# Fitting an antibody to a charged helical site on a DUF1492 protein

A surface that mixes charged and aromatic side chains poses an awkward problem: a binder must cover the greasy parts while replacing the water it strips from the polar ones. This site on a DUF1492 domain-containing protein combines arginines, aspartates, a tryptophan and a tyrosine across helices and a short loop. All structures and binding effects here were computed, and none has been tested experimentally.

Target: MTVKEFLNDVRRQHARVEACKERLKEIECEVISLKSPQLGDKIQSNSVKSLDEVICRLELKRAETSREFIRLMDMQDKAETLISCEKDHDRWSVLYRRYILNQKWEKIAAEINLDLRWIYRLHGQGLVDLENTPLKATIDM

Starting antibody Fv: VH: EVKLEESGGGLVQPGGSMKLSCAASGFTFSDHNMDWVRQSPEKGLEWVAEILTKRYNYAIHYAESVKGRFTVSRDDSKSSVYLQMNSLRAEDTGIYYCSGFDLEYWGQGTLVTVSA VL: QVVLTQSPGIMSASPGEKVTITCSASSSLYVMYWFQQKPGTSPKLWIYSTNILASGVPARFRGSGSGTSYSLTISRMEAEDAATYYCQQAVTNLQTFGGGTKLEIK

This is the structural model for those sequences.
Amino acid sequence: MTVKEFLNDVRRQHARVEACKERLKEIECEVISLKSPQLGDKIQSNSVKSLDEVICRLELKRAETSREFIRLMDMQDKAETLISCEKDHDRWSVLYRRYILNQKWEKIAAEINLDLRWIYRLHGQGLVDLENTPLKATIDM
Amino acid sequence: EVKLEESGGGLVQPGGSMKLSCAASGFTFSDHNMDWVRQSPEKGLEWVAEILTKRYNYAIHYAESVKGRFTVSRDDSKSSVYLQMNSLRAEDTGIYYCSGFDLEYWGQGTLVTVSA
Amino acid sequence: QVVLTQSPGIMSASPGEKVTITCSASSSLYVMYWFQQKPGTSPKLWIYSTNILASGVPARFRGSGSGTSYSLTISRMEAEDAATYYCQQAVTNLQTFGGGTKLEIK
Repeated sequence: MTVKEFLNDVRRQHARVEACKERLKEIECEVISLKSPQLGDKIQSNSVKSLDEVICRLELKRAETSREFIRLMDMQDKAETLISCEKDHDRWSVLYRRYILNQKWEKIAAEINLDLRWIYRLHGQGLVDLENTPLKATIDM
Repeated sequence: EVKLEESGGGLVQPGGSMKLSCAASGFTFSDHNMDWVRQSPEKGLEWVAEILTKRYNYAIHYAESVKGRFTVSRDDSKSSVYLQMNSLRAEDTGIYYCSGFDLEYWGQGTLVTVSA
Repeated sequence: QVVLTQSPGIMSASPGEKVTITCSASSSLYVMYWFQQKPGTSPKLWIYSTNILASGVPARFRGSGSGTSYSLTISRMEAEDAATYYCQQAVTNLQTFGGGTKLEIK
């Protein structure tokens, strides 16, 4: 696995965790809505089953979100260790902002105050530097 | 409004020399790397050289085809970039563009003809 | 240095036809740039970062690719799209352009 492939996987895993969080928030809102008092309405087994079903989905989604977040933390720890090998300040900053802070390219350019195309050059040079480091072997473990 | 205007092109014999200039306005020139790009019917677009900003110690990179013969320089106080071309060859014939902002802004170009 | 090979060198398309231009790199890259040039004018940055359209570029254009294979696609050809297109990389300090693809309207 190349450094480029690994770091892209870190960003994809981050996006997966964010999607899990959004879905979890939707299910939490559904539980709150079903717990609302309903005057005179004692919908028997159907109402109780619907709430129980949503609570079950909530707990399953919480467990999934926790697993995906733990995976992300492990991947980010490896990525941060790898990125620390970069000695050029600008190349390091681009890699760190892109893969640890998950910033969009336009924000990275604005924060560093460099042209966007130069940000891409620094990024490419940084990836080559990391591909040549002995620490690359750790991303396969 | 960003403007780049090349000048100094013309006819020159093989082995001769020529200096191109590019005057820039409408932006903070000292904050941007500058490039020279040339174009011919035979080779299409060909990057020639870049000169970086003070942040990168005015580092310079050349295409292999011109290295040792061409010298790029910049004068931030005049918002200008220059291309000194020596030992010119027929293969150097083309339109020379000055470009900035990640090749986003281009001048109109100046024609250089190297012919006996 | 990274050599960029464009294919085809010249092509024609009828209005409404889908057009695909390819750019192949001699070593793996992660971004590609595309320029459009019409006769008598300077090149214009058309697509940057592989898939992001420059300001004013019609939405019918799309860029894609990774590694050594990149492409520019026009979903439906229009007469104004007739031009020469160049791919370009600046990942290395020795920047390079492709040889160009001349796109003509039938």

Numbering is sequential along each chain. Antibody residues are marked heavy or light, and all others belong to the target.

## 1. Light Tyr30Arg

Light Tyr30, in CDR-L1, rested against Lys4, His123 and Gly124 and hydrogen-bonded to the backbone of Tyr120 and Gly124. The swap was predicted to be deleterious. No reliable pose emerged, but a positive charge beside Lys4 was a plausible liability.

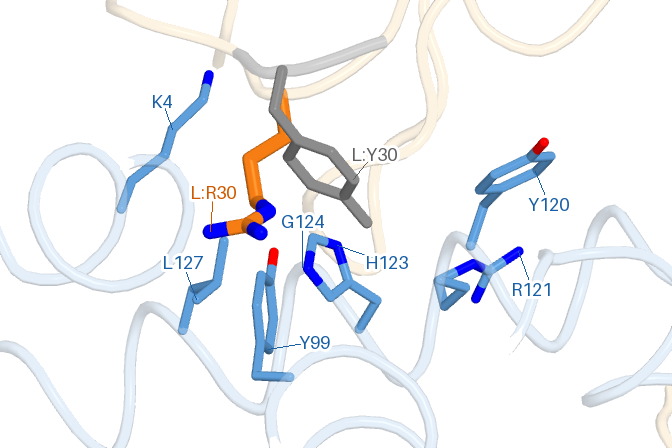
Light Tyr30Arg near Lys4, His123 and Gly124, with the old side chain gray, the new one orange and target residues blue. In every panel, a dashed line is a polar contact in that particular model; only those that persist from model to model count as bonds in the text.

## 2. Heavy Glu50Arg + heavy Leu103Met

Heavy Glu50, in CDR-H2, formed a salt bridge with Arg121, while heavy Leu103, in CDR-H3, only grazed Arg117. Together the swaps were predicted to be deleterious. The variant could not be placed confidently, though facing Arg121 with another arginine would presumably turn attraction into repulsion.

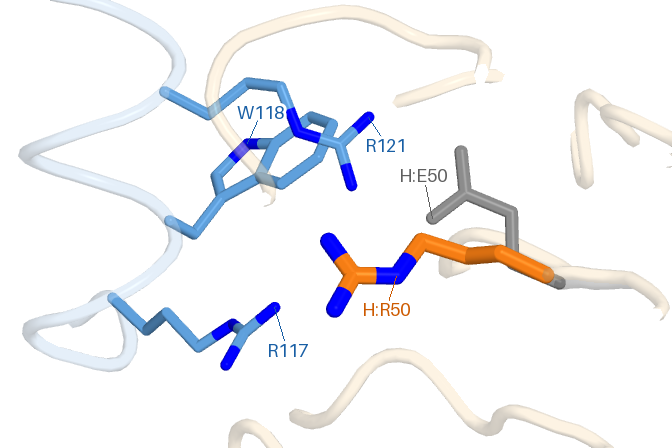
Heavy Glu50Arg with the target's Arg117, Trp118 and Arg121.

## 3. Heavy Leu103Met

This variant changed only heavy Leu103, at the edge of Arg117. It was predicted to be beneficial and became the running best. The methionine packed against Arg117, probably because its flexible, unbranched chain reached further. Heavy His32 also settled against Asp115, and the light Val91 backbone bonded to Arg121. This pointed to heavy Glu50Arg as the previous variant's problem.

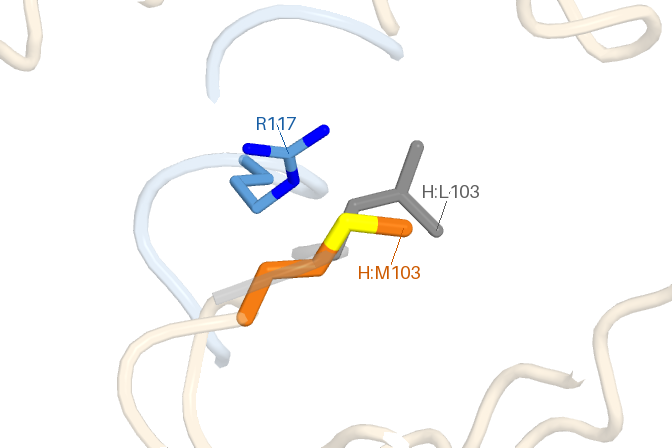
Heavy Leu103Met beside the target's Arg117.

## 4. Light Gln88Tyr

Light Gln88, in CDR-L3, hydrogen-bonded to Arg117. Tyrosine here was predicted to be deleterious. Without a dependable pose, I could only infer that the bulky ring fitted poorly where a slim amide had met the arginine.

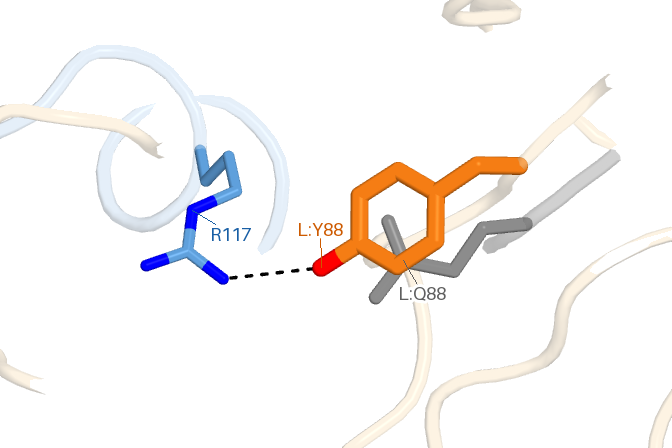
Light Gln88Tyr beside the target's Arg117.

## 5. Heavy Arg55Glu + light Tyr33Lys

Heavy Arg55, in CDR-H2, formed a salt bridge with Asp90, bonded to the Ile112 backbone and lay against Leu114. Light Tyr33, in CDR-L1, packed against Arg117. The pair was predicted to be strongly deleterious, and its pose was uncertain. Each swap put a like charge near a former partner, so either could have been responsible.

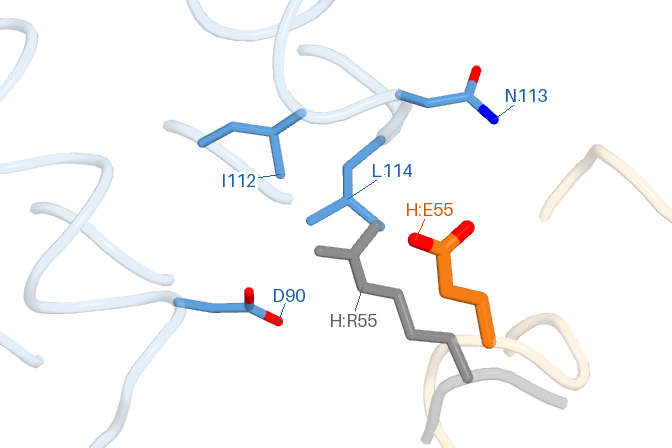
Heavy Arg55Glu with the target's Asp90, Ile112 and Leu114.

## 6. Heavy Arg55Ser

Here serine alone replaced the arginine that spanned Asp90, Ile112 and Leu114. The change was predicted to be deleterious. Serine kept no stable target contact, although light Gln95 picked up a hydrogen bond to Arg117. The arginine's reach and charge apparently mattered, since even a neutral replacement carried a cost.

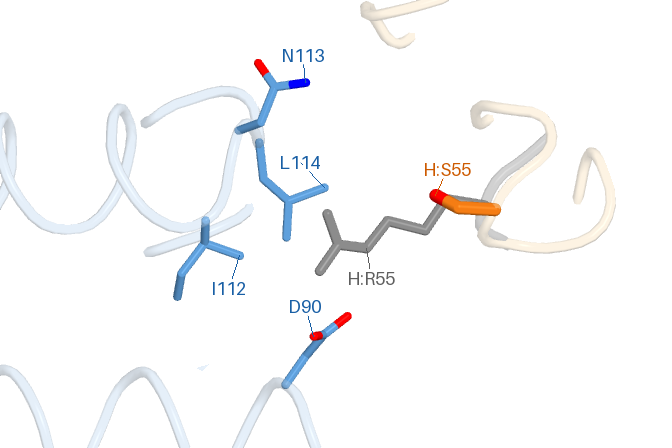
Heavy Arg55Ser with the target's Asp90, Ile112 and Leu114.

## 7. Heavy Glu50Trp + light Tyr33Asn

Heavy Glu50 paired with Arg121, and the light Tyr33 ring lay against Arg117. Replacing both was predicted to be strongly deleterious. No trustworthy pose resulted. Losing the acid and the ring probably left both arginines poorly accommodated, but the effects could not be separated.

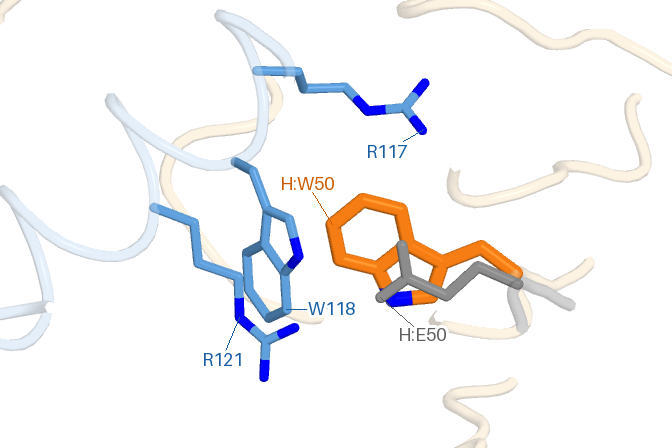
Heavy Glu50Trp with the target's Arg117, Trp118 and Arg121.

## 8. Heavy Asp31Asn

Heavy Asp31, in CDR-H1, just brushed Asn113. The swap was predicted to be neutral and was not kept. Asparagine grazed Asp115, suggesting a peripheral position where charge mattered little. Elsewhere, hydrogen bonds appeared from the light Leu29 backbone to Lys4 and from light Tyr30 to His123, while light Val91 lost its bond to Arg121.

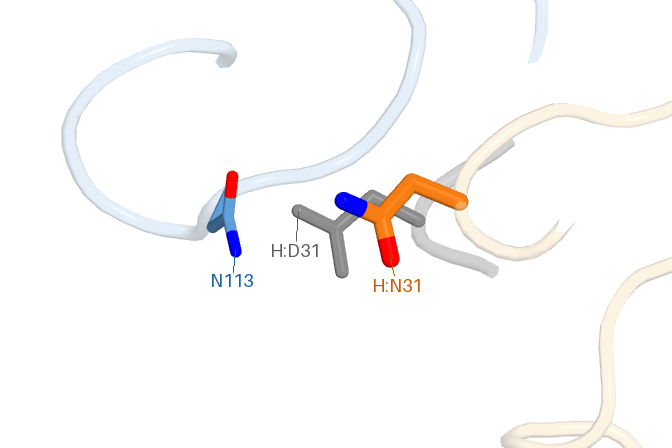
Heavy Asp31Asn near the target's Asn113.

## 9. Heavy His32Ile

Heavy His32, in CDR-H1, both touched and hydrogen-bonded to Asp115. Isoleucine was predicted to be deleterious. The pose was unresolved, but a hydrocarbon side chain cannot donate that bond and likely made a poor neighbor for the carboxylate.

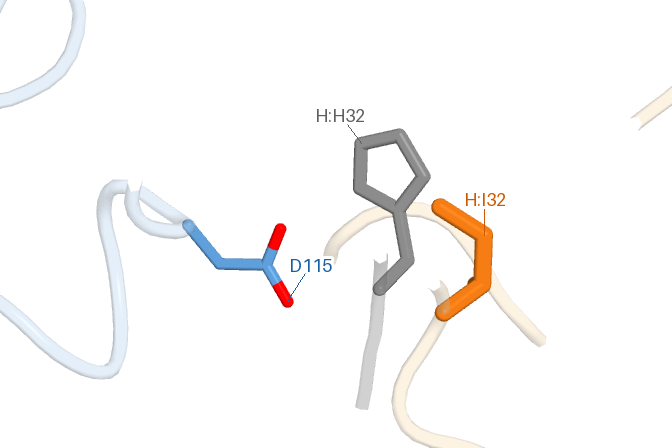
Heavy His32Ile beside the target's Asp115.

## 10. Heavy Thr53Ile + light Tyr30Asp

Heavy Thr53, in CDR-H2, had no persistent target contact, while light Tyr30 lay against Lys4, His123 and Gly124. This pair was predicted to be beneficial, and both swaps entered the running best. Light Asp30 formed a salt bridge with Lys4 and a hydrogen bond with His123. Heavy Ile53 grazed Leu114, and the light Val91 bond to Arg121 disappeared. Charge pairing was an attractive explanation, although neither swap was tested alone.

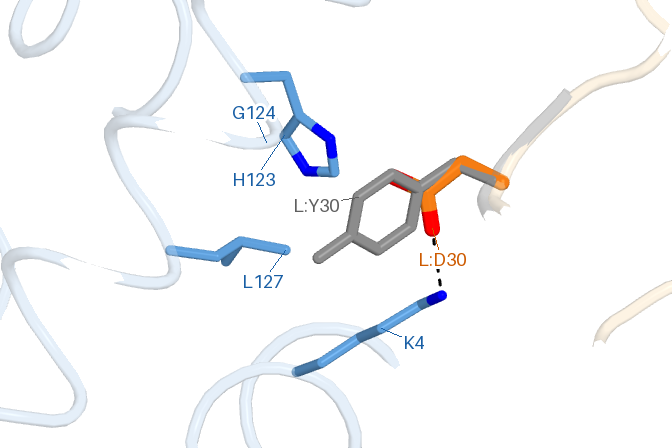
Light Tyr30Asp with the target's Lys4, His123 and Gly124.

## 11. Heavy Asp31Asn + light Leu29Val

Heavy Asp31 now skimmed Asn113 and Asp115, and light Leu29, in CDR-L1, skimmed Lys4. The combination was predicted to be beneficial and was carried forward. Heavy Asn31 barely reached Asp115, and light Val29 made no lasting contact, so the contacts did not explain the gain. Heavy Asp31Asn had been neutral alone, but on a different background.

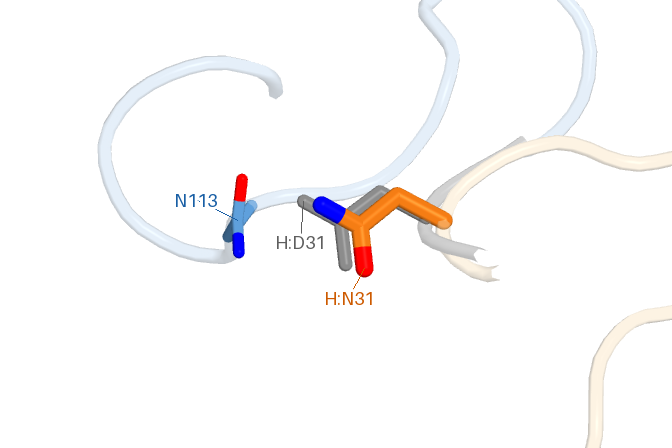
Heavy Asp31Asn near the target's Asn113.

## 12. Light Asp30Tyr + light Asn93Asp

Light Asp30 engaged Lys4 and His123, while light Asn93, in CDR-L3, hydrogen-bonded to Arg121 and Gln125. The variant was predicted to be deleterious. Light Tyr30 merely packed against His123, and light Asp93 formed a salt bridge with Arg121 but lost Gln125. The new ion pair apparently did not repay what was given up at the two positions.

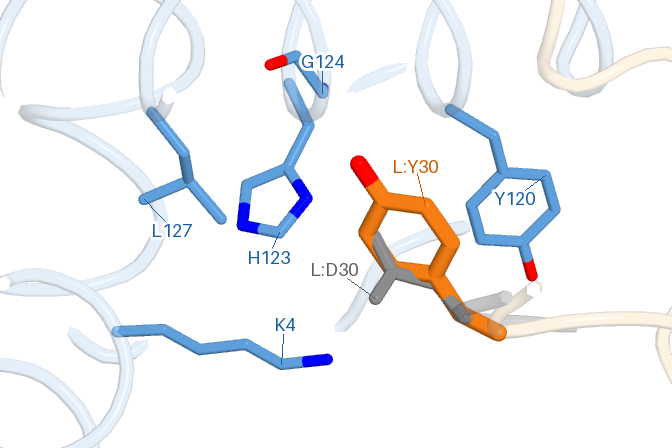
Light Asp30Tyr with the target's Lys4, His123 and Gly124.

## 13. Light Asp30Glu + light Tyr33Ala

Light Asp30 bonded to Lys4 and His123, and light Tyr33 covered Arg117. These swaps were predicted to be strongly deleterious. Glutamate kept the Lys4 salt bridge but only packed against His123, while alanine scarcely reached Arg117. I suspected the missing ring, because every variant lacking it fared much worse, though always alongside another swap.

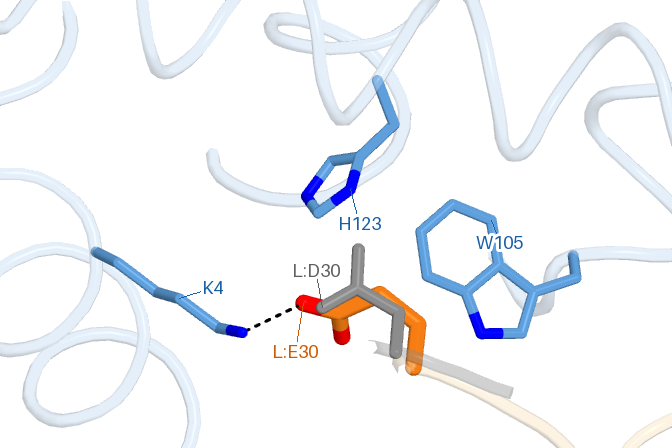
Light Asp30Glu with the target's Lys4, Trp105 and His123.

## 14. Heavy Phe101Pro

Heavy Phe101, in CDR-H3, made no consistent contact with the target. Proline was predicted to be beneficial and joined the running best. Its faint contact with Asp115 explained little. Proline restricts backbone rotation, so it may have steadied the loop carrying heavy Asp102 and Met103.

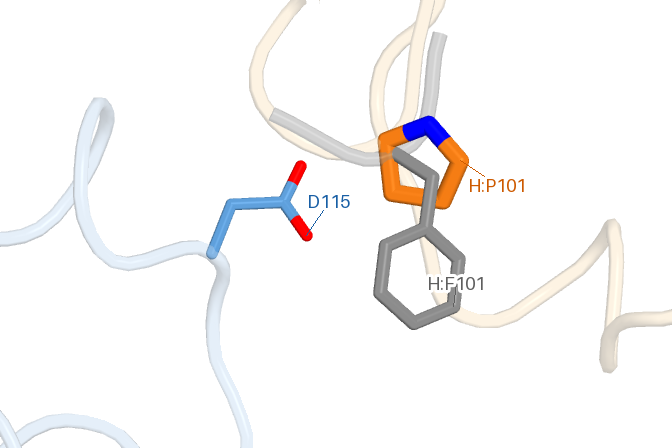
Heavy Phe101Pro near the target's Asp115.

## 15. Heavy Asp102Lys + light Ile52His

Heavy Asp102, in CDR-H3, sat close to the like-charged Asp115, packed against Asp115, Leu116 and Arg117, and bonded to the backbone of the latter two. Light Ile52, in CDR-L2, grazed Glu106. The pair was predicted to be deleterious.

Lysine retained only packing against Asp115, and light His52 had no stable contact. Heavy His32 and Asn33 also lost their hold on Asp115. The aspartate had probably capped the exposed backbone NH groups at the start of a helix, which lysine cannot do.

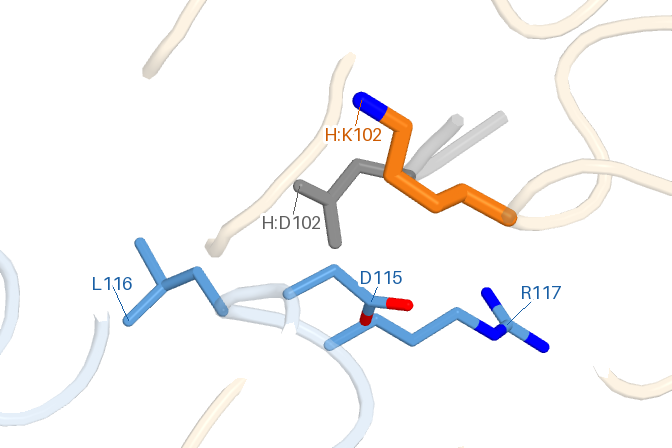
Heavy Asp102Lys with the target's Asp115, Leu116 and Arg117.

## 16. Heavy Asp102Tyr

This swap alone replaced the aspartate bonded to the Leu116 and Arg117 backbone. It was predicted to be strongly deleterious. Tyrosine packed against Asp115, Arg117 and Trp118 and made a backbone hydrogen bond with Arg117, but the Leu116 bond vanished, and heavy His32 and Asn33 again released Asp115. New light-chain contacts with Lys4, Tyr120 and Arg121 did not compensate. A small helix-capping group seemed to matter more than extra packing.

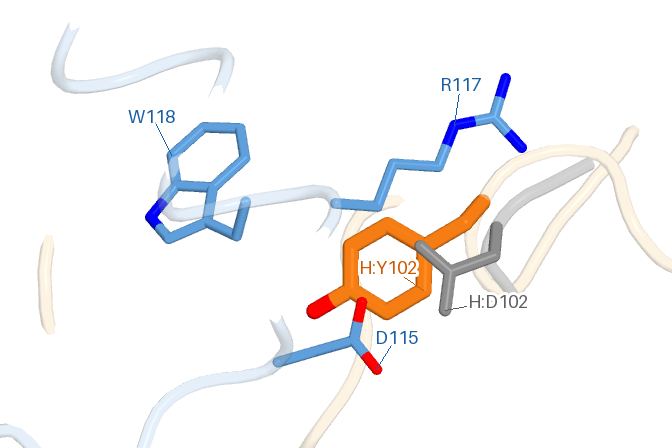
Heavy Asp102Tyr with the target's Asp115, Arg117 and Trp118.

## 17. Light Asp30Tyr + light Val31Glu

Light Asp30 paired with Lys4 and His123, and its CDR-L1 neighbor, light Val31, rested on Tyr120. Changing both was predicted to be deleterious. Tyrosine packed against Lys4, Gly124, Leu127 and Val128 and made a backbone hydrogen bond with Lys4, while glutamate stayed on Tyr120. The lost salt bridge or the cost of partly burying an acid could have explained the result.

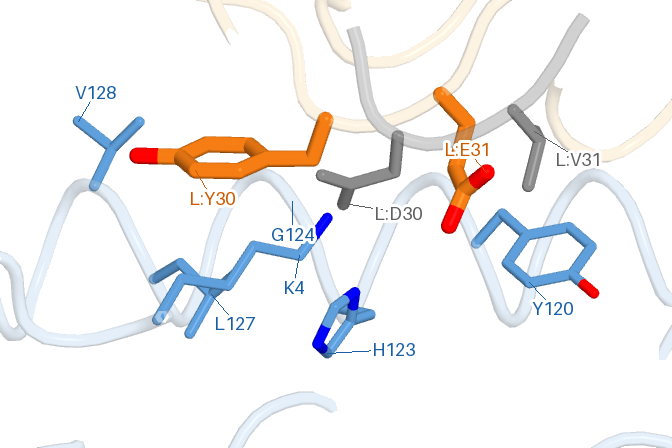
Light Asp30Tyr + light Val31Glu with the target's Lys4, Tyr120, His123 and Leu127.

## What this target wants from a binder

The best design was variant 14, carrying heavy Asp31Asn + Thr53Ile + Phe101Pro + Leu103Met and light Leu29Val + Tyr30Asp. It was predicted to be far better than the start, with a moderately confident interface.

Final design: VH: EVKLEESGGGLVQPGGSMKLSCAASGFTFSNHNMDWVRQSPEKGLEWVAEILIKRYNYAIHYAESVKGRFTVSRDDSKSSVYLQMNSLRAEDTGIYYCSGPDMEYWGQGTLVTVSA VL: QVVLTQSPGIMSASPGEKVTITCSASSSVDVMYWFQQKPGTSPKLWIYSTNILASGVPARFRGSGSGTSYSLTISRMEAEDAATYYCQQAVTNLQTFGGGTKLEIK

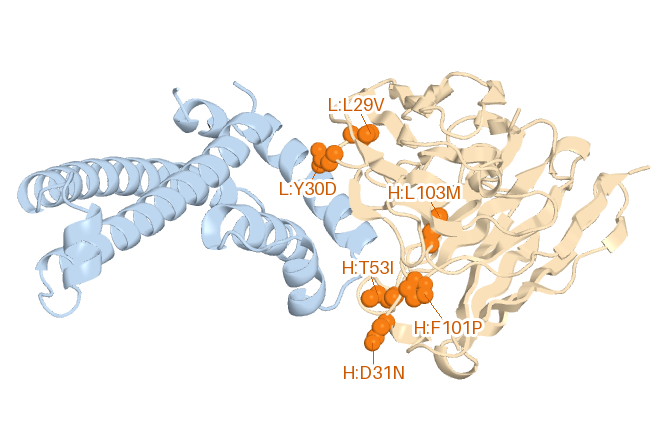
The final complex, with the target pale blue, the antibody pale orange and changed side chains as orange spheres.

The predictions favored matching each polar feature with a suitable partner. That meant a short acid at heavy 102 for the helix backbone, an acid at heavy 50 for Arg121, arginine at heavy 55 for Asp90 and a hydrogen-bond donor at heavy 32 for Asp115. Arg117 was best surrounded by flexible heavy Met103, the light Gln88 amide and probably the light Tyr33 ring.

Proline was favored at heavy 101. Light Asp30 facing Lys4 and light Asn93 bridging Arg121 and Gln125 were supported only by paired swaps. Heavy Leu52 and Tyr56 against Trp118, light Tyr48 against Leu116 and light Ser49 against Tyr120 also carried the modeled interface but were never varied.

The predictions argued against positive charges facing Lys4 or the arginines, and against bulky rings in place of compact hydrogen-bonding side chains. They also cautioned against removing an acid merely because another sits nearby, without first checking what backbone it holds.